The target is a chemotaxis protein from Rhodobacterales.

Target sequence: MTPTFQSRRTSLVPIAAALQAATVEYAESRLAFEKVSQELQAARLCQAPERVELADQSDAAVEAMEVSQERVANLMAGLQAMGGLSDFYAFVSAHNRDAT

Starting nanobody, numbered sequentially along its chain: QVQLVESGGGLVRTGGSLRLSCAASGSISGRNIMKWYRQAPGLQREWIATIGRTGFTIYASSVEGRFTGSRENEETVYLYLNNLEPEDTAVYYCEVRDRETKEEYWGQGTQVTVSS

Folding the sequences together gives this model.
Amino acid sequence: MTPTFQSRRTSLVPIAAALQAATVEYAESRLAFEKVSQELQAARLCQAPERVELADQSDAAVEAMEVSQERVANLMAGLQAMGGLSDFYAFVSAHNRDAT
Amino acid sequence: QVQLVESGGGLVRTGGSLRLSCAASGSISGRNIMKWYRQAPGLQREWIATIGRTGFTIYASSVEGRFTGSRENEETVYLYLNNLEPEDTAVYYCEVRDRETKEEYWGQGTQVTVSS
Repeated sequence: MTPTFQSRRTSLVPIAAALQAATVEYAESRLAFEKVSQELQAARLCQAPERVELADQSDAAVEAMEVSQERVANLMAGLQAMGGLSDFYAFVSAHNRDAT
Repeated sequence: QVQLVESGGGLVRTGGSLRLSCAASGSISGRNIMKWYRQAPGLQREWIATIGRTGFTIYASSVEGRFTGSRENEETVYLYLNNLEPEDTAVYYCEVRDRETKEEYWGQGTQVTVSS
């Protein structure tokens, strides 16, 4: 058995953690965006002064989603270039089944 | 001063497709987030899509999978409407907010009518 397979599995743990963190950031930013969007719609109808701050928060949430999605794409592209994408999917699948 | 002009609306049969465009003119500082909304008769304006500064896109659940946004350049974005249904009948608006001045600009809207 070559050490390459075992070495790649050992080096996948930090990448899996980074990918999960980026996915969580996206989900949290998406929820924040949806909440702020509802508040902004109401504030615009009333011409409320807080609509400026809510619009800033909405734009910030979009930017956070954009950054976290780019990080996911970069991590996945890196895994593909290293030939580790199928090993990563196998690692995540085994981990998720154990968590249930 | 920024002006937004939407175009590409029209009458289309159920299952049809349209491409909407939104073109900004005037002085906007850099690339801005551009958003699509729609307003059906008797309803409040509804957010449907956002196109980020780098071309990132996000959609409301009601249109995800059928509508696709894209950015051509700093001043022009598209919204591809596919698999249209009568419930998609609305005036479609784009909106941009200047990052520095905080001013919001809205277009006049373009009518989309989907017949059965």

All structures and binding effects are computed by a model rather than measured.

The first variant swaps the binder's Tyr59 to His in CDR2 and ranks level with the starting design, which remains the incumbent. Both residues hydrogen-bond to target Arg30 through the backbone, which probably explains why the side chain matters little.

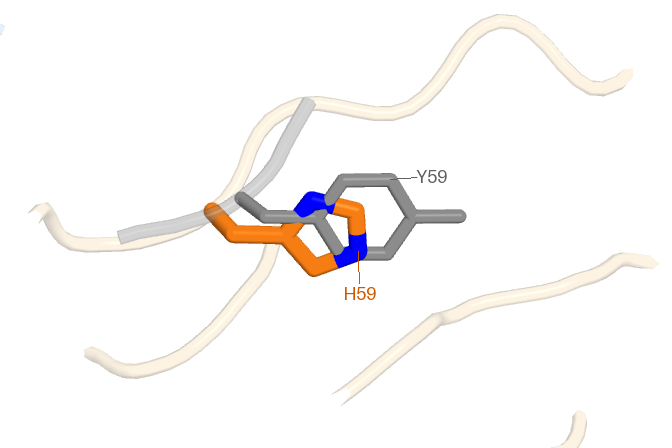
Tyr59 to His, with the old side chain gray and the new one orange; target residues, otherwise blue, are too distant to appear here. Throughout, dashed lines are the polar contacts of just the one model drawn; the text goes by what most predictions agree on, which may be fewer bonds.

Swapping Phe56 to Asp, also in CDR2, gives a poorer predicted binder. Phenylalanine lies against target Tyr26, Val62, Met65, Glu66 and Gln69, whereas aspartate only grazes the last two. Binder Lys35 also loses its salt bridge to target Asp59. Placing a negative charge beside target Glu66 is a plausible cause of the decline.

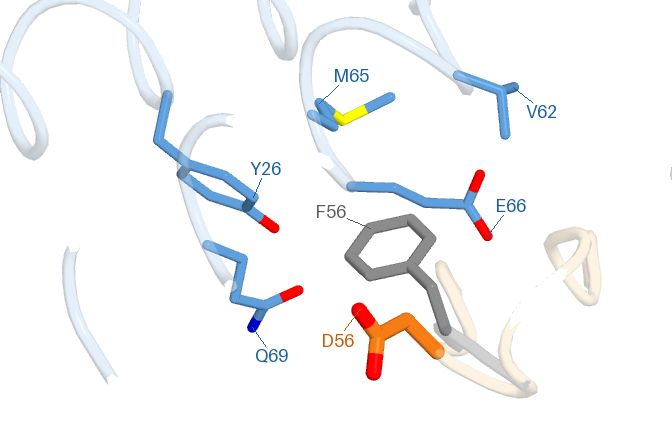
Phe56 to Asp, with target Tyr26, Val62, Met65, Glu66 and Gln69.

In CDR3, Arg99 to Lys is predicted to be tolerated, without advantage. Lysine preserves the positive charge and the salt bridge to target Glu63, so either basic side chain appears to serve.

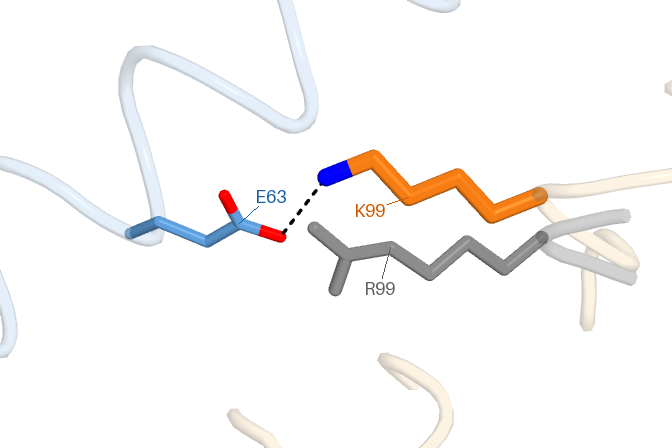
Arg99 to Lys, beside target Glu63.

The variant carrying Phe56 to Glu ranks far lower than the incumbent. The aromatic packing gives way to a glancing contact with target Glu66, again suggesting repulsion between acids. The disruption spreads: binder Tyr37 loses its hydrogen bond to target Arg44, binder Arg53 its salt bridge to target Glu63, and binder Thr54 its backbone hydrogen bond to target Glu66.

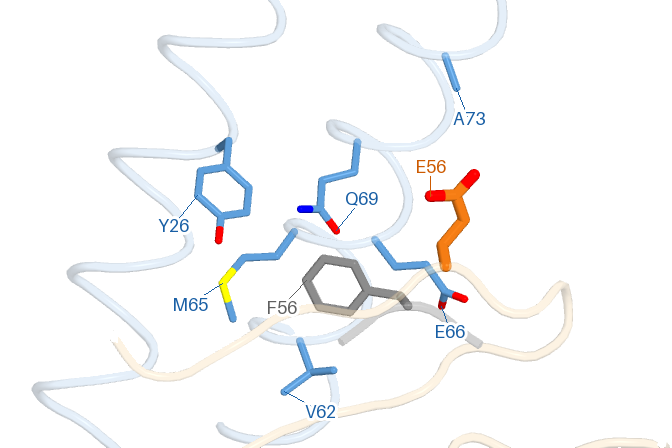
Phe56 to Glu, with target Tyr26, Val62, Met65, Glu66, Gln69 and Ala73.

Arg97 to Trp, in CDR3, is predicted to be advantageous, and this variant becomes the incumbent. Arginine forms salt bridges with target Asp56 and Asp59, hydrogen-bonds to the backbone of Val52 and rests against Ala55 and Asp56. Tryptophan gives up the salt bridges but lies across all four residues and hydrogen-bonds to Asp56, while binder Ile33 gains contact with target Glu63. Despite its acidity, this stretch of helix seems to favor nonpolar packing over charge pairing at this position.

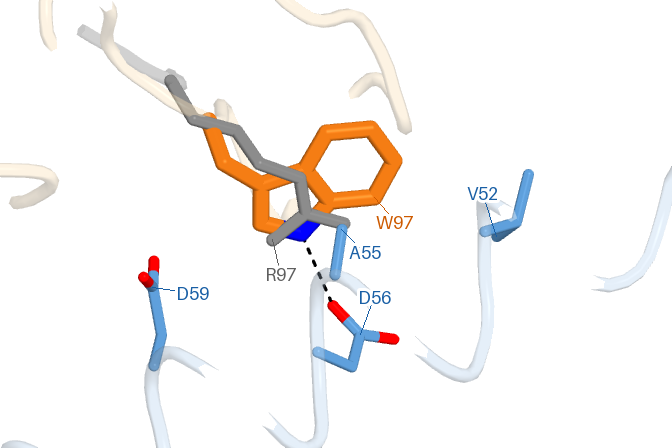
Arg97 to Trp, with target Val52, Ala55, Asp56 and Asp59.

With Trp97 in place, Ile58 to Pro in CDR2 leaves the ranking about the same. Isoleucine touches target Phe33 and Met65, and the more compact proline reaches only Met65. The contact with Phe33 from this position appears dispensable.

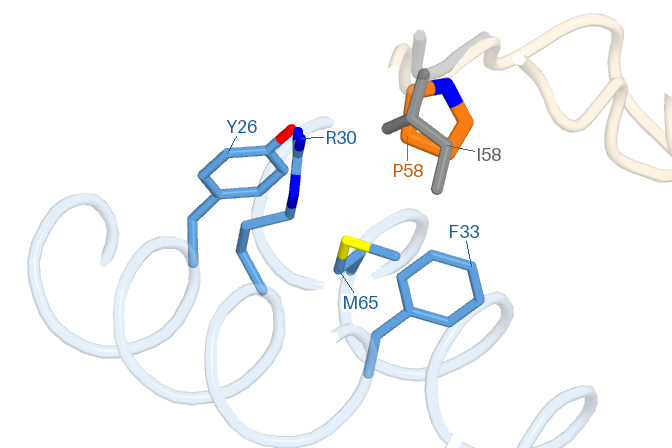
Ile58 to Pro, with target Tyr26, Arg30, Phe33 and Met65.

Ile58 to Leu is expected neither to help nor to hurt. Leucine keeps the contacts with target Phe33 and Met65 and adds Arg30, but binder Tyr59 loses its backbone hydrogen bond to that arginine. The gain and loss may offset each other.

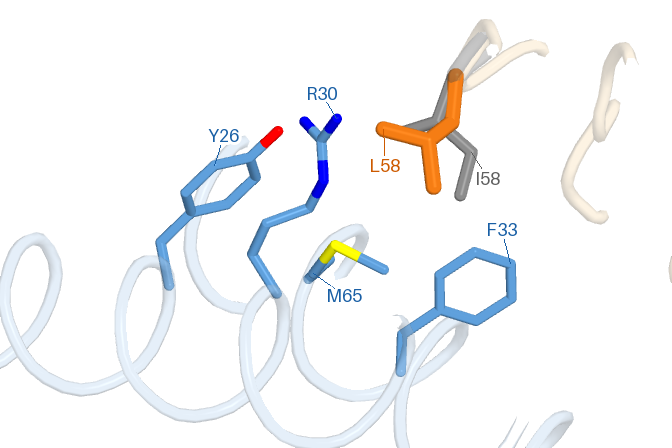
Ile58 to Leu, with target Tyr26, Arg30, Phe33 and Met65.

Changing Thr50 to Pro in CDR2 yields a better predicted binder, so the incumbent now carries Pro50 and Trp97. Threonine contacts only target Val62, while the proline ring meets both Val62 and Phe33. Spanning these two hydrophobic side chains may account for the gain. Elsewhere, binder Gln44 settles against target Gln41, and binder Ile33 loses touch with target Glu63.

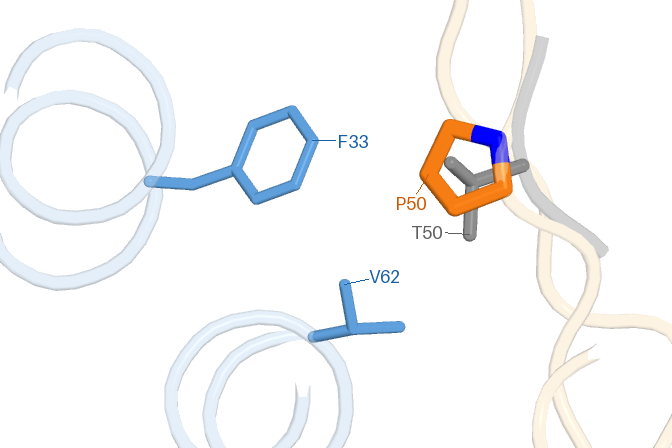
Thr50 to Pro, with target Phe33 and Val62.

The CDR3 swap Lys102 to Tyr ranks alongside the incumbent and is not carried forward. Tyrosine retains the contact with target Val52 but cannot form lysine's salt bridge to Asp56, and binder Trp97 loses part of its packing and its hydrogen bond. Binder Arg31 may compensate, pairing with target Asp56 and touching Asp59 and Ala60.

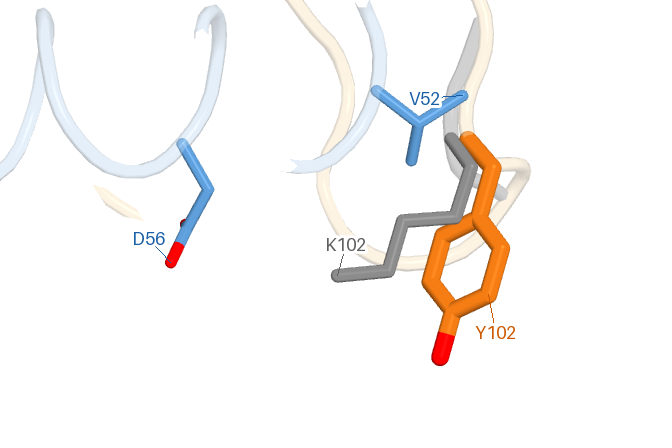
Lys102 to Tyr, with target Val52 and Asp56.

Phe56 to Pro makes little difference to the score. Proline merely brushes target Gln69, and binder Tyr59 loses its backbone hydrogen bond. However, binder Arg53 and Thr57 gain backbone hydrogen bonds to target Glu66 and Tyr26, respectively, and Thr57 meets target Met65. The aromatic ring is evidently replaceable in this background, which supports charge as the problem with the acidic swaps.

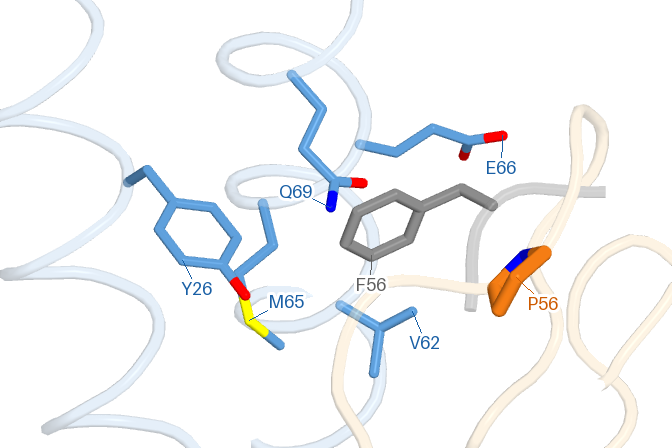
Phe56 to Pro, with target Tyr26, Val62, Met65, Glu66 and Gln69.

A variant with Pro50 to Asp ranks about equal to the incumbent. Aspartate still touches target Phe33 and Val62, although binder Gln44 and Thr54 each lose a hydrogen bond. Reaching both target residues may matter more than having a ring or a nonpolar side chain.

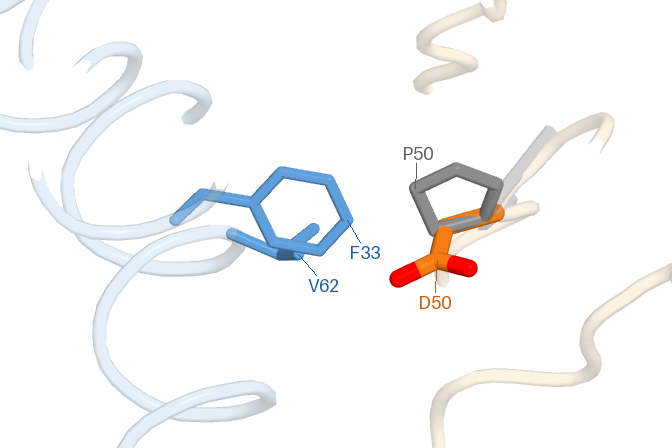
Pro50 to Asp, with target Phe33 and Val62.

Predicted binding is essentially unchanged by Phe56 to Thr. Threonine gives up target Tyr26, Val62 and Met65, keeps Glu66 and Gln69, and hydrogen-bonds to Glu70, as binder Thr54 now does too. An uncharged hydroxyl can donate a hydrogen bond to this acidic surface, perhaps making up for the lost packing.

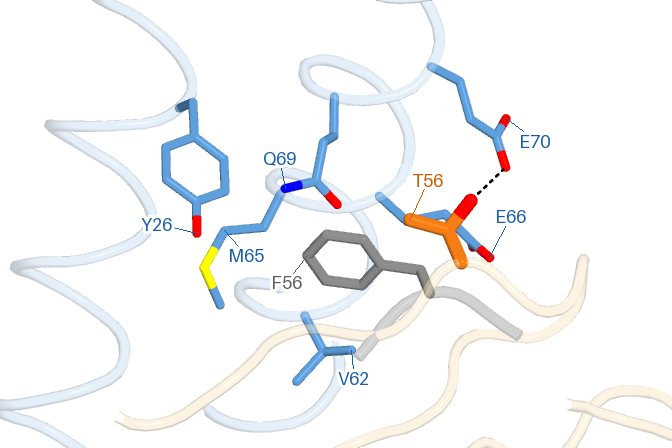
Phe56 to Thr, with target Tyr26, Val62, Met65, Glu66, Gln69 and Glu70.

Nearby in CDR2, Thr54 to Asn is predicted to be neutral. The backbone hydrogen bond to target Glu66 disappears, but asparagine keeps the side-chain hydrogen bond and the packing against that residue. Either small polar donor seems adequate.

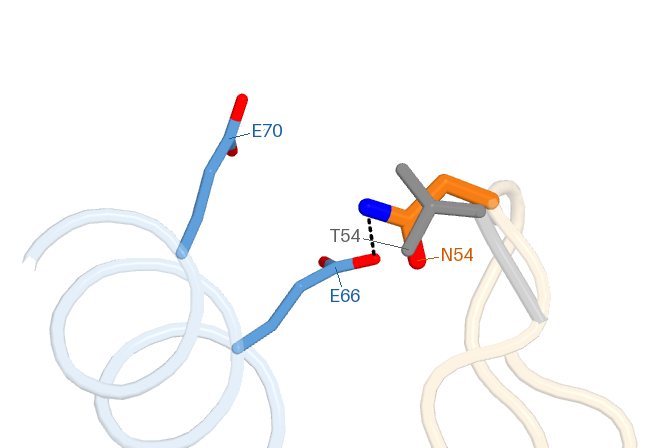
Thr54 to Asn, with target Glu66 and Glu70.

Trp97 to Leu is neither superior nor inferior by the score, and tryptophan stays. Leucine covers only target Ala55 and Asp56 and makes no hydrogen bond, while binder Arg99 picks up contact with target Asp59. The earlier gain over arginine may therefore reflect hydrophobic character more than anything unique to tryptophan.

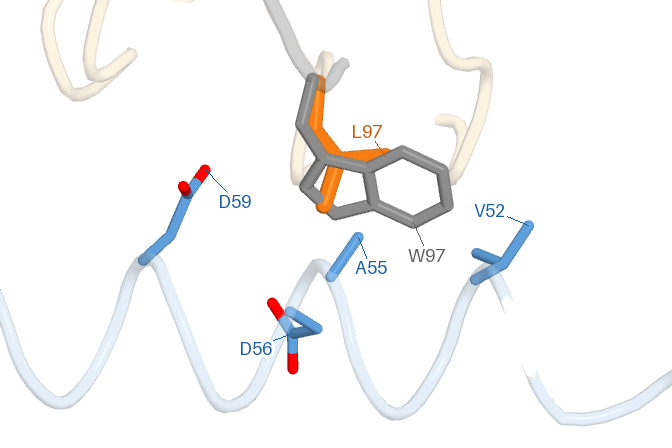
Trp97 to Leu, with target Val52, Ala55, Asp56 and Asp59.

Swapping Arg99 to Tyr produces a comparable predicted binder. The salt bridge to target Glu63 is exchanged for packing against target Asp56, which loses its polar links to binder Trp97 and Lys102. Binder Arg31 again pairs with Asp56, possibly cushioning those losses.

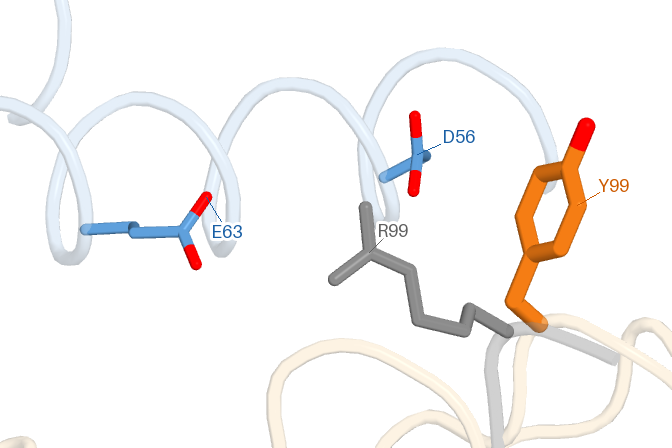
Arg99 to Tyr, with target Asp56 and Glu63.

In CDR2, Arg53 to Gly has no appreciable effect on the ranking. Although this arginine forms a salt bridge with target Glu63 in the starting design, in the incumbent it only skims target Glu66, as does glycine. There is apparently little to lose by removing the side chain.

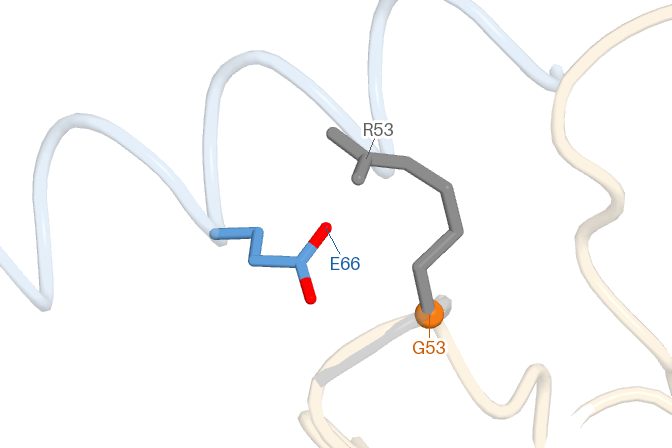
Arg53 to Gly, near target Glu66.

Glu104 to Asp, in CDR3, ranks on a par with the incumbent. The shorter acid still forms the salt bridge to target Arg44, suggesting that this pairing tolerates some variation in length.

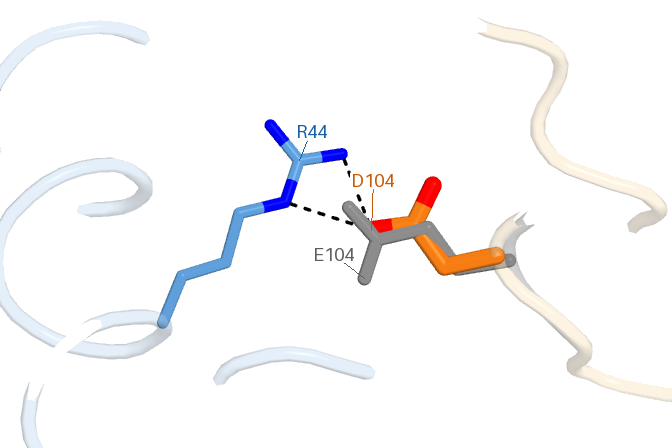
Glu104 to Asp, beside target Arg44.

Pro50 to Gln is expected to hurt, so proline is retained. Glutamine touches target Phe33 but not Val62, and binder Gln44 and Ile58 lose packing against target Gln41 and Arg30, respectively. Like threonine, it reaches only one of the two residues that proline and aspartate span, which may explain its lower rank.

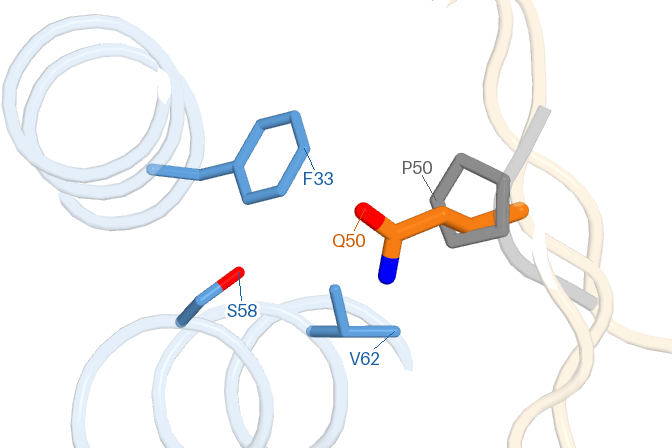
Pro50 to Gln, with target Phe33, Ser58 and Val62.

The best design overall combines Arg97 to Trp with Thr50 to Pro. It ranks far higher than the starting nanobody, and its interface is predicted with confidence.

Final sequence: QVQLVESGGGLVRTGGSLRLSCAASGSISGRNIMKWYRQAPGLQREWIAPIGRTGFTIYASSVEGRFTGSRENEETVYLYLNNLEPEDTAVYYCEVWDRETKEEYWGQGTQVTVSS

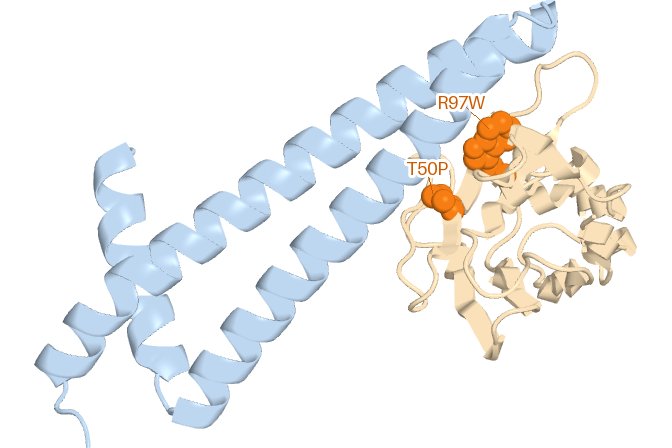
The final complex, with the target pale blue, the binder pale orange, and binder Pro50 and Trp97 side chains as orange spheres.

Against this helical, largely acidic surface, the predictions favor well-placed packing at two binder positions. Position 97 does best with a hydrophobic side chain, tryptophan or leucine, over target Ala55 and Asp56. Position 50 suits a compact residue, proline or aspartate, that reaches both target Phe33 and Val62. Position 56 makes broad contact as phenylalanine but also accepts the uncharged proline or threonine, and position 58 accepts several nonpolar residues against target Met65.

Polar contacts complete the modelled interface. Binder Lys35 pairs with target Asp59, and binder Tyr37, Glu95 and Glu104 engage target Arg44, although no variant directly tests whether these interactions are required. A small hydrogen-bond donor at binder position 54 suits target Glu66, while the positive charges at binder positions 53, 99 and 102 are individually replaceable. The predictions argue against glutamine at position 50 and against an acid, especially glutamate, at position 56.